Swapping side chains on a nanobody against a DUF3303 protein

The surface this nanobody covers is mostly helical, with a few loop residues, and mixes hydrophobic, polar and charged side chains. It belongs to a DUF3303 domain-containing protein from a Verrucomicrobiales bacterium, and the sequence shown may be one domain of that protein. Every structure and outcome here is computed, and nothing said about binding has been measured.

Target sequence: MLFQVTWQLHEGFNHDVIRHFAAMTPEEDEALMGDNLKLVGRWHDMVNGSGVAIFETDDIKAITAYAMGWNQFMDLDISPVVDDETGREIGRNLPAEEEVEG

Starting nanobody: QVQLVESGGGLVQAGGSLRLSCAASGFTSSLWILWWYRQAPGKEREWVAAIQSVYGGTWYADSVKGRFTISRDNAKNTVYLQMNSLKPEDTAVYYCNVQPIDDEYRFGRYWGQGTQVTVSA

A model of the two together, with the target as the first chain:
Amino acid sequence: MLFQVTWQLHEGFNHDVIRHFAAMTPEEDEALMGDNLKLVGRWHDMVNGSGVAIFETDDIKAITAYAMGWNQFMDLDISPVVDDETGREIGRNLPAEEEVEG
Amino acid sequence: QVQLVESGGGLVQAGGSLRLSCAASGFTSSLWILWWYRQAPGKEREWVAAIQSVYGGTWYADSVKGRFTISRDNAKNTVYLQMNSLKPEDTAVYYCNVQPIDDEYRFGRYWGQGTQVTVSA
């Protein structure tokens, strides 16, 4: 399953959290995600102290635990999302519009 | 000032156990990640286990999963690495490392001096 995470760093912690992330190696970042959470992509809005990431997991506990490690210093929003193929399948199965009889 | 002191290393036969300690002092951050790293002669330093202070569980490299356990004692400000079923390839200098986030500007990476673990065949 795919999950979108957006975050906003709390006021007063912007540079501290950014410096902490910069000092973390990619291997360390991956290790903290564990075996059950895969990062698909992550983009940083450095000026605003915010960003967005897409994760893949079949275990809601994995993404929740990862986010709980950070939520003292930022607000996070986790939303289930779908890829293009799934979105098209859902759209094709929407009910047809009914004709209005006059 | 942040100080980390490792202890508990030594010589052990394959299949044996050791418990390493990392005593920490000099930082007040409520959020930190502590890593155990190891470096064998002629190899790059590699992480083996990690523990996070807040909601962070514990994490293990594949090579040690099921054999090593990381834990902490907040009253003693100490993190432990219990190493069971040791193999000769676990021979290395083991280092602890902490990365605190602290708005008192005491952030960064802090390393201990290391403790030698030698596992004989």
């Amino acid at each position: 399953m795919l999950f979108q995470v957006t975050w906003q760093l709390h006021e007063g912690f912007n540079h501290d959290v950014i410096r902490h992330f910069a000092a973390m190696t990619p291997e360390e970042d991956e290790a903290l995600m564990g075996d059950n959470l895969k990062l698909v992509g992550r983009w940083h809005d450095m000026v605003n102290g915010s960003g967005v990431a897409i994760f893949e997991t079949d275990d809601i506990k994995a993404i929740t635990a990862y986010a709980m490690g950070w939520n003292q210093f930022m607000d996070l929003d986790i939303s289930p999302v779908v890829d293009d193929e799934t979105g098209r399948e859902i759209g094709r199965n929407l009910p047809a519009e009914e004709e209005v009889e006059g | 000032q942040v100080q980390l002191v490792e202890s508990g290393g030594g010589l052990v036969q394959a299949g044996g156990s050791l418990r390493l300690s990392c005593a920490a002092s000099g930082f007040t951050s409520s959020l930190w990640i502590l890593w155990w790293y190891r470096q064998a002669p002629g190899k790059e330093r590699e992480w083996v286990a990690a523990i996070q202070s807040v909601y962070g569980g514990t994490w293990y490299a594949d090579s040690v999963k099921g054999r090593f356990t990381i834990s902490r004692d907040n009253a003693k400000n100490t993190v432990y690495l219990q190493m069971n079923s040791l193999k000769p390839e676990d021979t290395a200098v083991y280092y602890c490392n902490v990365q605190p986030i602290d708005d008192e500007y005491r952030f960064g990476r802090y390393w201990g001096q290391g403790t030698q673990v030698t596992v004989s065949a």

Residues are numbered sequentially along each chain, without an antibody numbering scheme. Every swap is in the binder, usually in its recognition loops, CDR1 to CDR3. Each design is made from the running best and compared with it. Initially that is the starting nanobody, which cannot be placed on the target with confidence.

What happens when p.Gln99Tyr, p.Asp103Gly and p.Arg109Tyr enter CDR3 together? With the pose uncertain, the old residues have no known partners.

Prediction: The design underperforms in silico. Its position is also unresolved, so no contact explains the result and no single swap can be blamed.

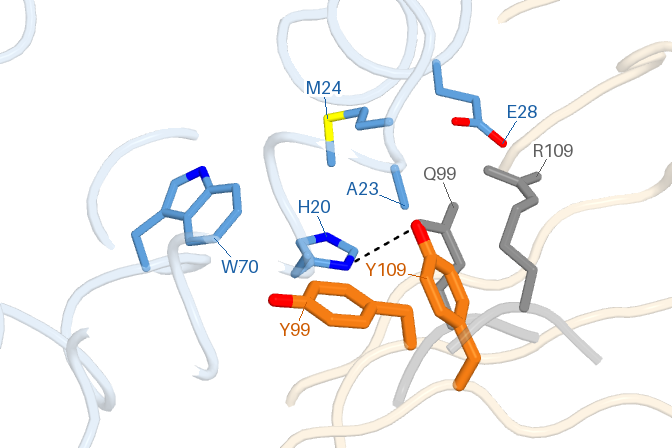
The p.Gln99Tyr and p.Arg109Tyr swaps with target His20, Ala23, Met24, Glu28 and Trp70; old side chains are gray, new ones orange and target residues blue. Dashes in these pictures mark polar contacts in a single prediction; a bond that most other predictions lack is treated as absent in the text.

What does p.Tyr105Asn do? This CDR3 tyrosine likewise has no assignable contacts.

Prediction: The modelled interface improves, and this design becomes the running best. A pose emerges, yet Asn105 has no consistent partner in it. Removing the bulky ring may help the loop settle, though the contacts do not show this.

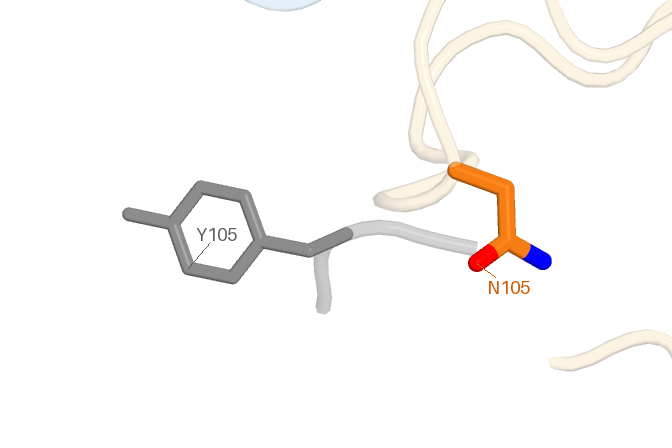
The p.Tyr105Asn swap, with the old binder laid onto the new pose and no target residue near enough to draw.

How does p.Arg109Ser fare? Arg109 in CDR3 forms a salt bridge with target Glu28 and a hydrogen bond to the backbone of target Ala23.

Prediction: The swap is computed to be strongly unfavorable, and the pose becomes uncertain. Serine is uncharged and probably too short to replace either interaction.

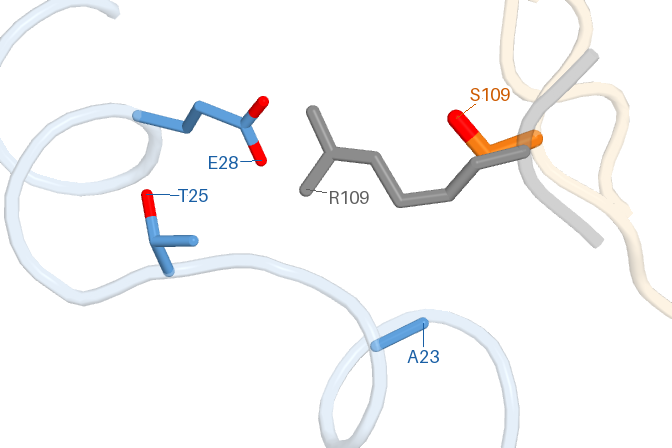
The p.Arg109Ser swap with target Ala23, Thr25 and Glu28.

What about p.Arg109Phe, which puts a ring in place of the same link to target Ala23 and Glu28?

Prediction: This design is far inferior by the score and cannot be reliably placed. Phenylalanine has bulk but no charge or side-chain hydrogen-bond donor, suggesting that size alone is not enough here.

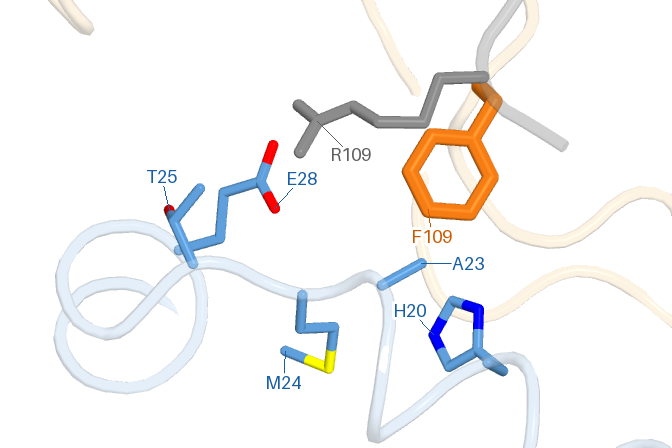
The p.Arg109Phe swap with target His20, Ala23, Met24, Thr25 and Glu28.

What follows from p.Leu31Tyr in CDR1, where the leucine rests against target Phe73?

Prediction: The predicted effect is large and positive, giving a new running best. Tyr31 touches the same phenylalanine. Its broad ring may fit that aromatic neighbor better, but no new partner accounts for the gain.

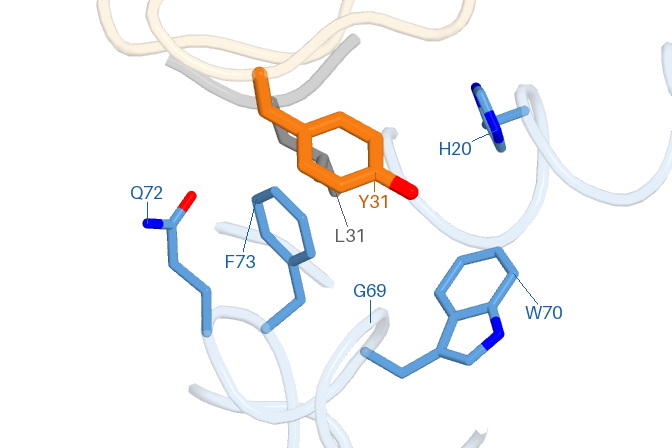
The p.Leu31Tyr swap with target His20, Gly69, Trp70, Gln72 and Phe73.

Does p.Val54Asn matter? Val54 in CDR2 makes no lasting contact with the target.

Prediction: The design performs about the same in silico and is not kept. Asn54 lies against target Gln72 and hydrogen-bonds to it. Such a bond may merely replace those the two amides would make with water.

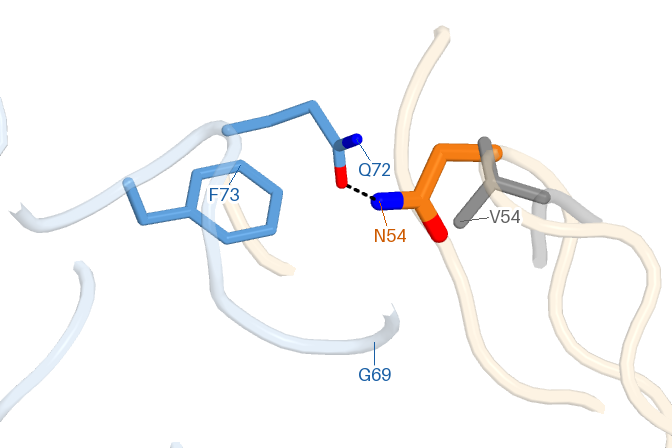
The p.Val54Asn swap with target Gly69, Gln72 and Phe73.

How does p.Gln99Leu compare? The CDR3 glutamine leans on target His20.

Prediction: The modelled interface is essentially level, and the running best stays. Leu99 touches target Ala23 and Met24 as well as His20, so extra hydrophobic contact here apparently adds little.

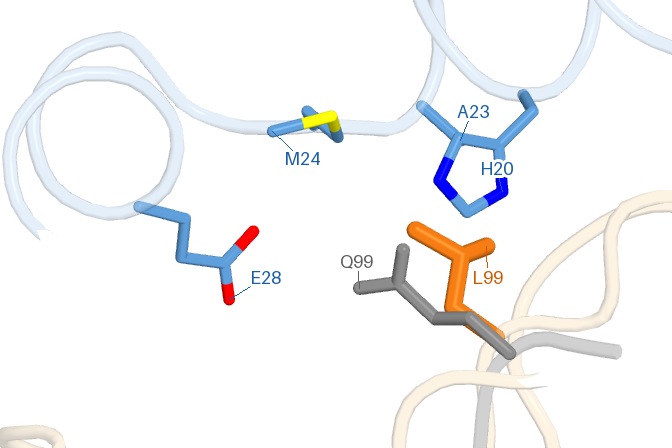
The p.Gln99Leu swap with target His20, Ala23, Met24 and Glu28.

What comes of combining p.Tyr31Val, p.Phe107Asn and p.Arg109Lys? Tyr31 contacts target Phe73, Phe107 in CDR3 lies along target Arg19, and Arg109 engages target Ala23 and Glu28.

Prediction: The net effect is computed to be neutral, and the swaps are dropped. Val31 still meets Phe73, while Asn107 loses hold of the target. Binder Arg106 now lies against target Arg19, bringing like charges close. Lys109 keeps the salt bridge and backbone hydrogen bond and also rests on Ala23, suggesting that another long, positive side chain can serve. Gains and losses could be cancelling.

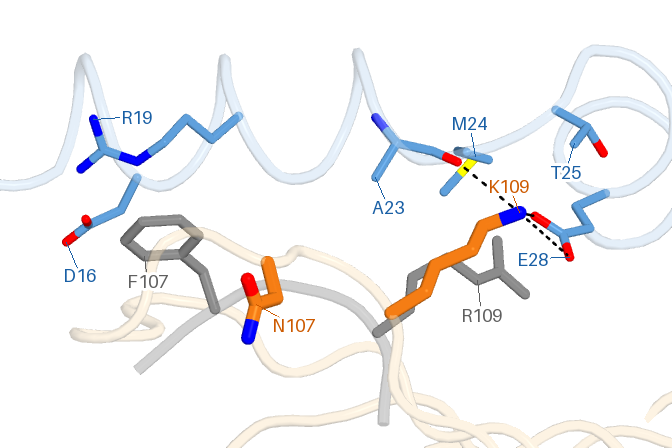
The p.Arg109Lys and p.Phe107Asn swaps with target Asp16, Arg19, Ala23, Met24, Thr25 and Glu28.

What is the effect of p.Trp35Arg? Trp35 in CDR1 covers target Glu28, Ala31 and Leu32.

Prediction: The modelled interface deteriorates sharply, leaving no dependable pose. Although arginine could pair with Glu28, it probably cannot replace a broad ring over the nonpolar Ala31 and Leu32.

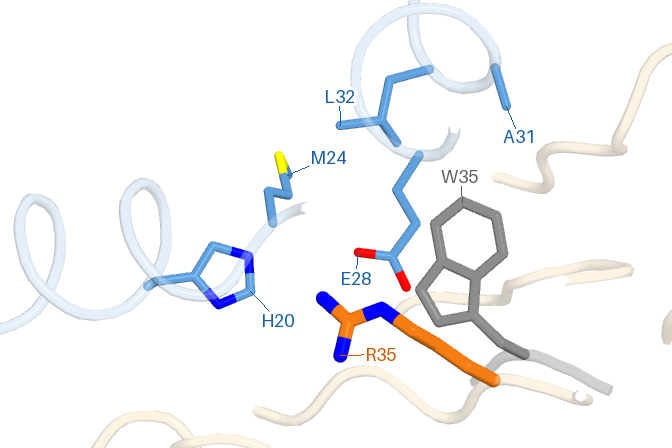
The p.Trp35Arg swap with target His20, Met24, Glu28, Ala31 and Leu32.

And p.Trp35Tyr, which offers a different aromatic to target Glu28, Ala31 and Leu32?

Prediction: It underperforms in silico by a wide margin. Tyr35 retains contact with Glu28 but loses Ala31 and Leu32. A single ring seems unable to span the patch.

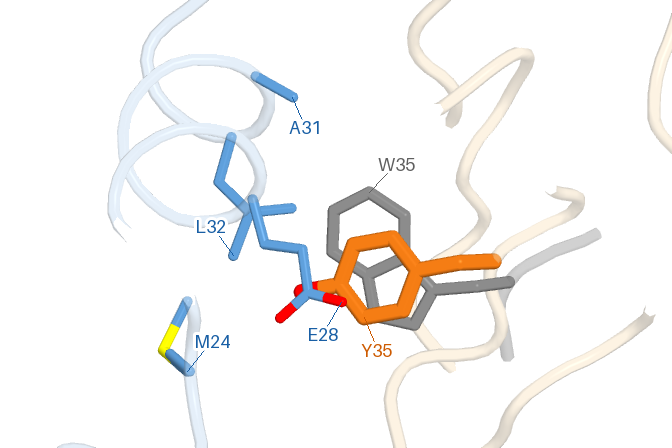
The p.Trp35Tyr swap with target Met24, Glu28, Ala31 and Leu32.

Where does p.Trp35His lead, again replacing the tryptophan on that stretch of target helix?

Prediction: The predicted effect is strongly negative, and the binder's placement is uncertain. Histidine is smaller and more polar, which fits the inference that this site needs tryptophan's wide hydrophobic face.

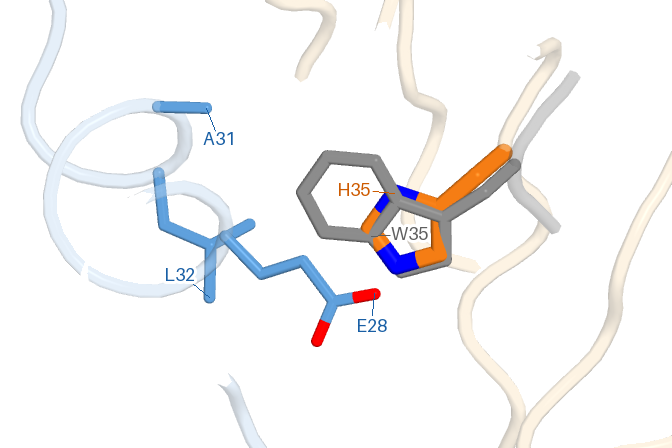
The p.Trp35His swap with target Glu28, Ala31 and Leu32.

What does p.Phe107Leu change? The phenylalanine sits against target Arg19.

Prediction: The design is comparable by the score and is not adopted. Leu107 has no persistent contact, while binder Ile101 gains one with target Asp16. Either the ring contributes little at this stage or the loop compensates.

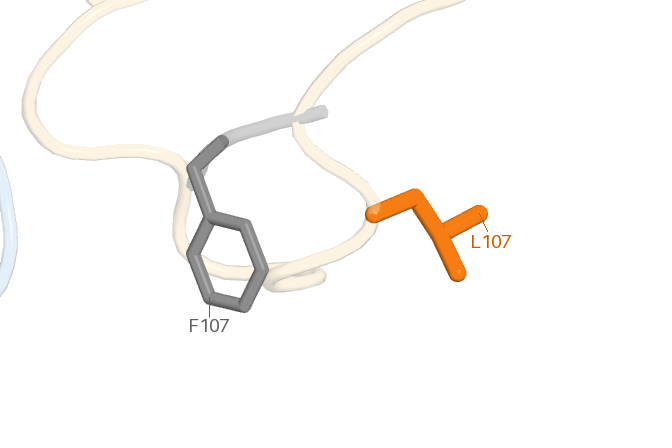
The p.Phe107Leu swap, with the old binder laid onto the new pose and no target residue within drawing range.

How does p.Tyr31His turn out, exchanging the ring that meets target Phe73?

Prediction: The swap is computed to be unfavorable. His31 keeps the Phe73 contact and adds a hydrogen bond to target Gln72. That bond apparently does not make up for a more polar side chain beside the phenylalanine.

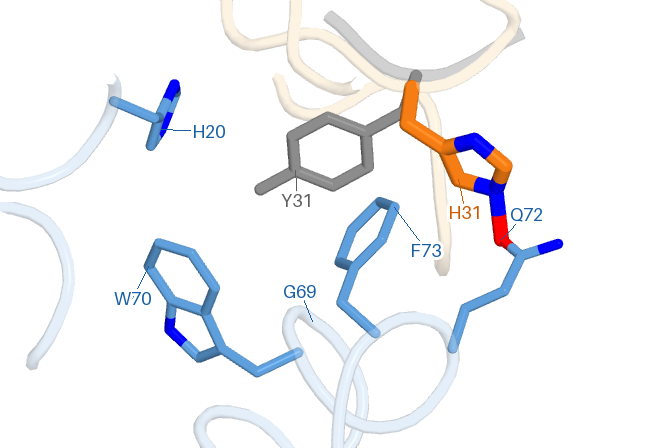
The p.Tyr31His swap with target His20, Gly69, Trp70, Gln72 and Phe73.

What if p.Tyr31His comes with p.Tyr55Arg and p.Phe107Tyr? Tyr31 touches target Phe73, Tyr55 in CDR2 rests on target Ala65 and Met68, and Phe107 meets target Arg19.

Prediction: The design is greatly inferior by the score, with an unresolved pose. His31 alone costs less, so the other swaps probably add to the loss. A charge facing Ala65 and Met68 is a plausible cause, but it is not isolated here.

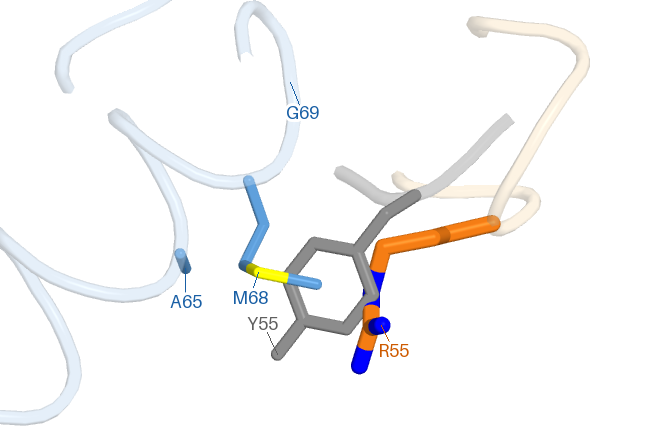
The p.Tyr55Arg swap, laid onto the earlier design's pose, with target Ala65, Met68 and Gly69.

What does p.Tyr31Arg do in place of the tyrosine beside target Phe73?

Prediction: The modelled interface deteriorates severely, and no reliable placement remains. Arginine can stack on aromatic rings, but this spot seems to prefer an uncharged, largely hydrophobic side chain.

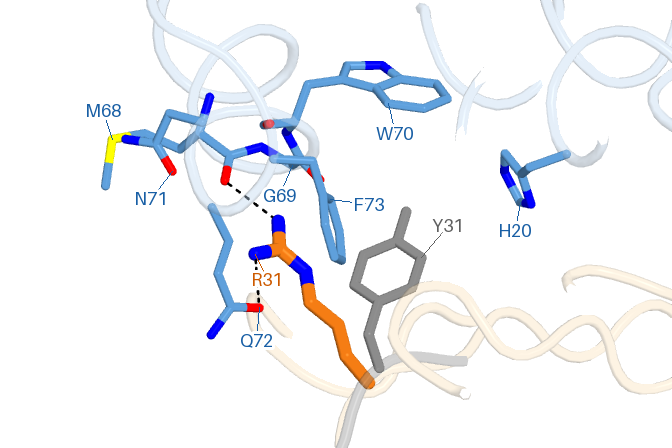
The p.Tyr31Arg swap with nearby target residues including His20, Trp70, Gln72 and Phe73.

How does p.Tyr55Lys perform? The tyrosine lies over target Ala65 and Met68.

Prediction: The predicted effect is large and negative. Lys55 makes no stable contact with the target. A flexible, charged chain probably favors water over the nonpolar surface that the ring covers.

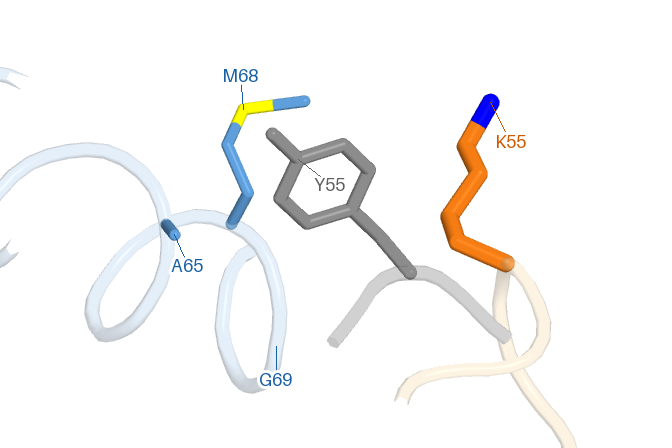
The p.Tyr55Lys swap with target Ala65, Met68 and Gly69.

What results from p.Val54Asn, p.Gln99Ser and p.Pro100Thr together? Val54 has no regular partner, Gln99 leans on target His20, and Pro100 in CDR3 only grazes that histidine.

Prediction: The design outperforms the running best in silico and replaces it, with all three swaps. Asn54 hydrogen-bonds to target Gln72, Ser99 just brushes His20, and Thr100 has no consistent contact. Elsewhere, binder Tyr31 now lies against His20 and hydrogen-bonds to it, and binder Ile101 reaches target Val17. Shortening residue 99 and removing the proline may let these neighbors settle closer. Asn54 alone is neutral, but the credit cannot be assigned to any one swap.

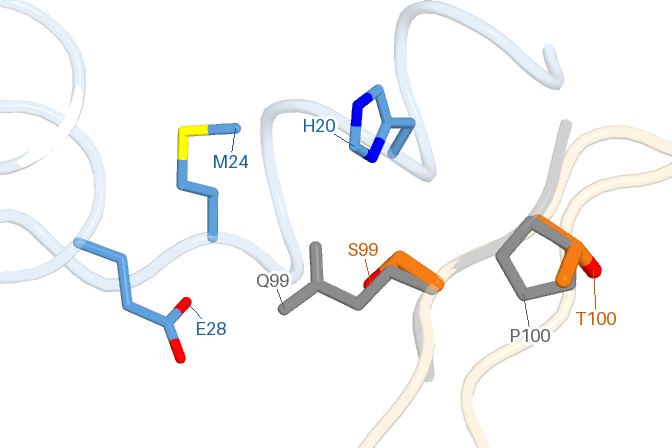
The p.Gln99Ser and p.Pro100Thr swaps with target His20, Met24 and Glu28.

What about p.Gly56Asp, at a CDR2 glycine that stays clear of lasting target contact?

Prediction: The predicted effect is negligible, and the swap is left behind. Asp56 finds no partner either, so its charge probably faces solvent.

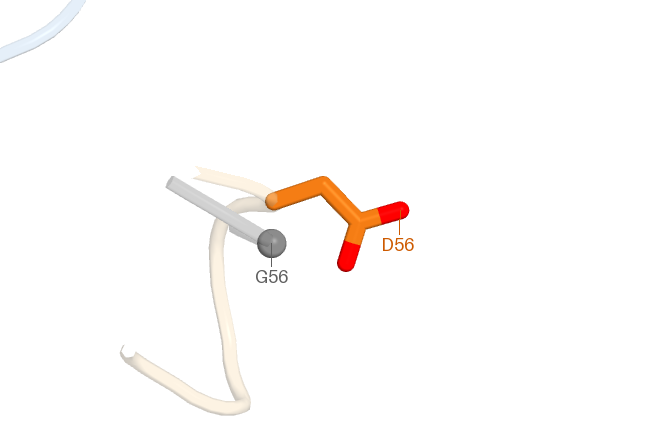
The p.Gly56Asp swap, with no target residue close enough to show.

How do p.Gln52Ser, p.Tyr55Met and p.Ser99Leu act together? Gln52 in CDR2 hydrogen-bonds to the backbone of target Gly69, Tyr55 covers target Ala65 and Met68, and Ser99 lightly touches target His20.

Prediction: The combination is computed to be highly unfavorable, and the pose is no longer secure. Serine may fall short of Gly69, methionine lacks tyrosine's flat face, and leucine may crowd the new contacts around His20. These possibilities cannot be separated.

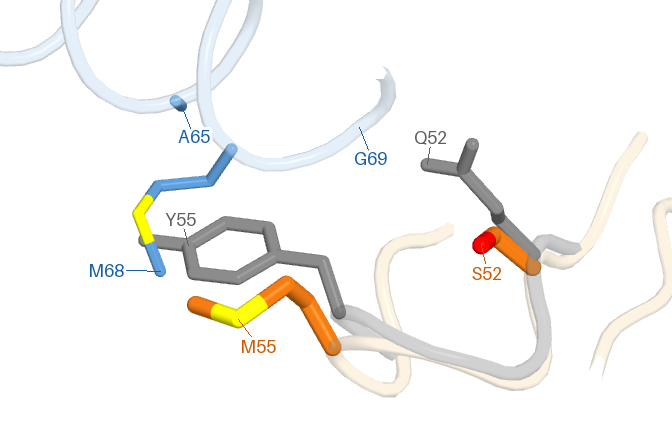
The p.Tyr55Met and p.Gln52Ser swaps, laid onto the earlier design's pose, with target Ala65, Met68 and Gly69.

The best design overall carries p.Leu31Tyr, p.Val54Asn, p.Gln99Ser, p.Pro100Thr and p.Tyr105Asn. It is far superior to the start by the score, and its interface is predicted with confidence.

Final nanobody: QVQLVESGGGLVQAGGSLRLSCAASGFTSSYWILWWYRQAPGKEREWVAAIQSNYGGTWYADSVKGRFTISRDNAKNTVYLQMNSLKPEDTAVYYCNVSTIDDENRFGRYWGQGTQVTVSA

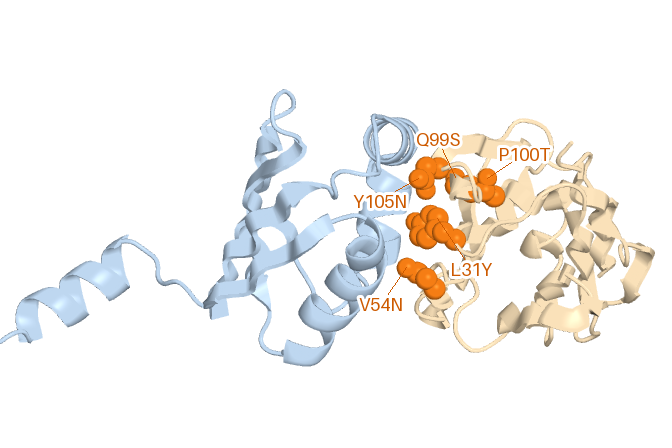
The whole final complex, with the target pale blue, the binder pale orange and side chains that differ from the start as orange spheres.

What does this target want from a binder? The predictions favor tryptophan at binder position 35, spanning target Glu28, Ala31 and Leu32, and tyrosine at 55, over target Ala65 and Met68. At 31 they favor tyrosine against target Phe73 and His20, although valine is tolerated in one combination. At 109 they favor a long, positive side chain that reaches target Glu28 and the Ala23 backbone: arginine, or possibly lysine.

Other modelled contacts support these positions. In CDR3, Ile101 meets target Val17, His20 and Phe73, Asn105 now touches target Phe13, and Phe107 lies along the target helix from Asp16 to Ala23, with a backbone hydrogen bond to Asp16. In CDR2, Gln52 and Asn54 hydrogen-bond to target Gly69 and Gln72, while Trp59 covers target Ala31 and Leu32. From the framework, Tyr37 hydrogen-bonds to target Glu28, Trp47 rests on target Ala31, and Lys65 pairs with target Asp35, though binder Asp62 puts a like charge nearby. Most of these are never varied alone.

The predictions disfavor smaller rings or arginine at 35, positive charge at 31 or 55, histidine at 31, loss of the charge at 109, and tyrosine at 105. They give little reason to chase extra contacts for their own sake: the single swaps at 54 and 99 add contacts without a computed gain.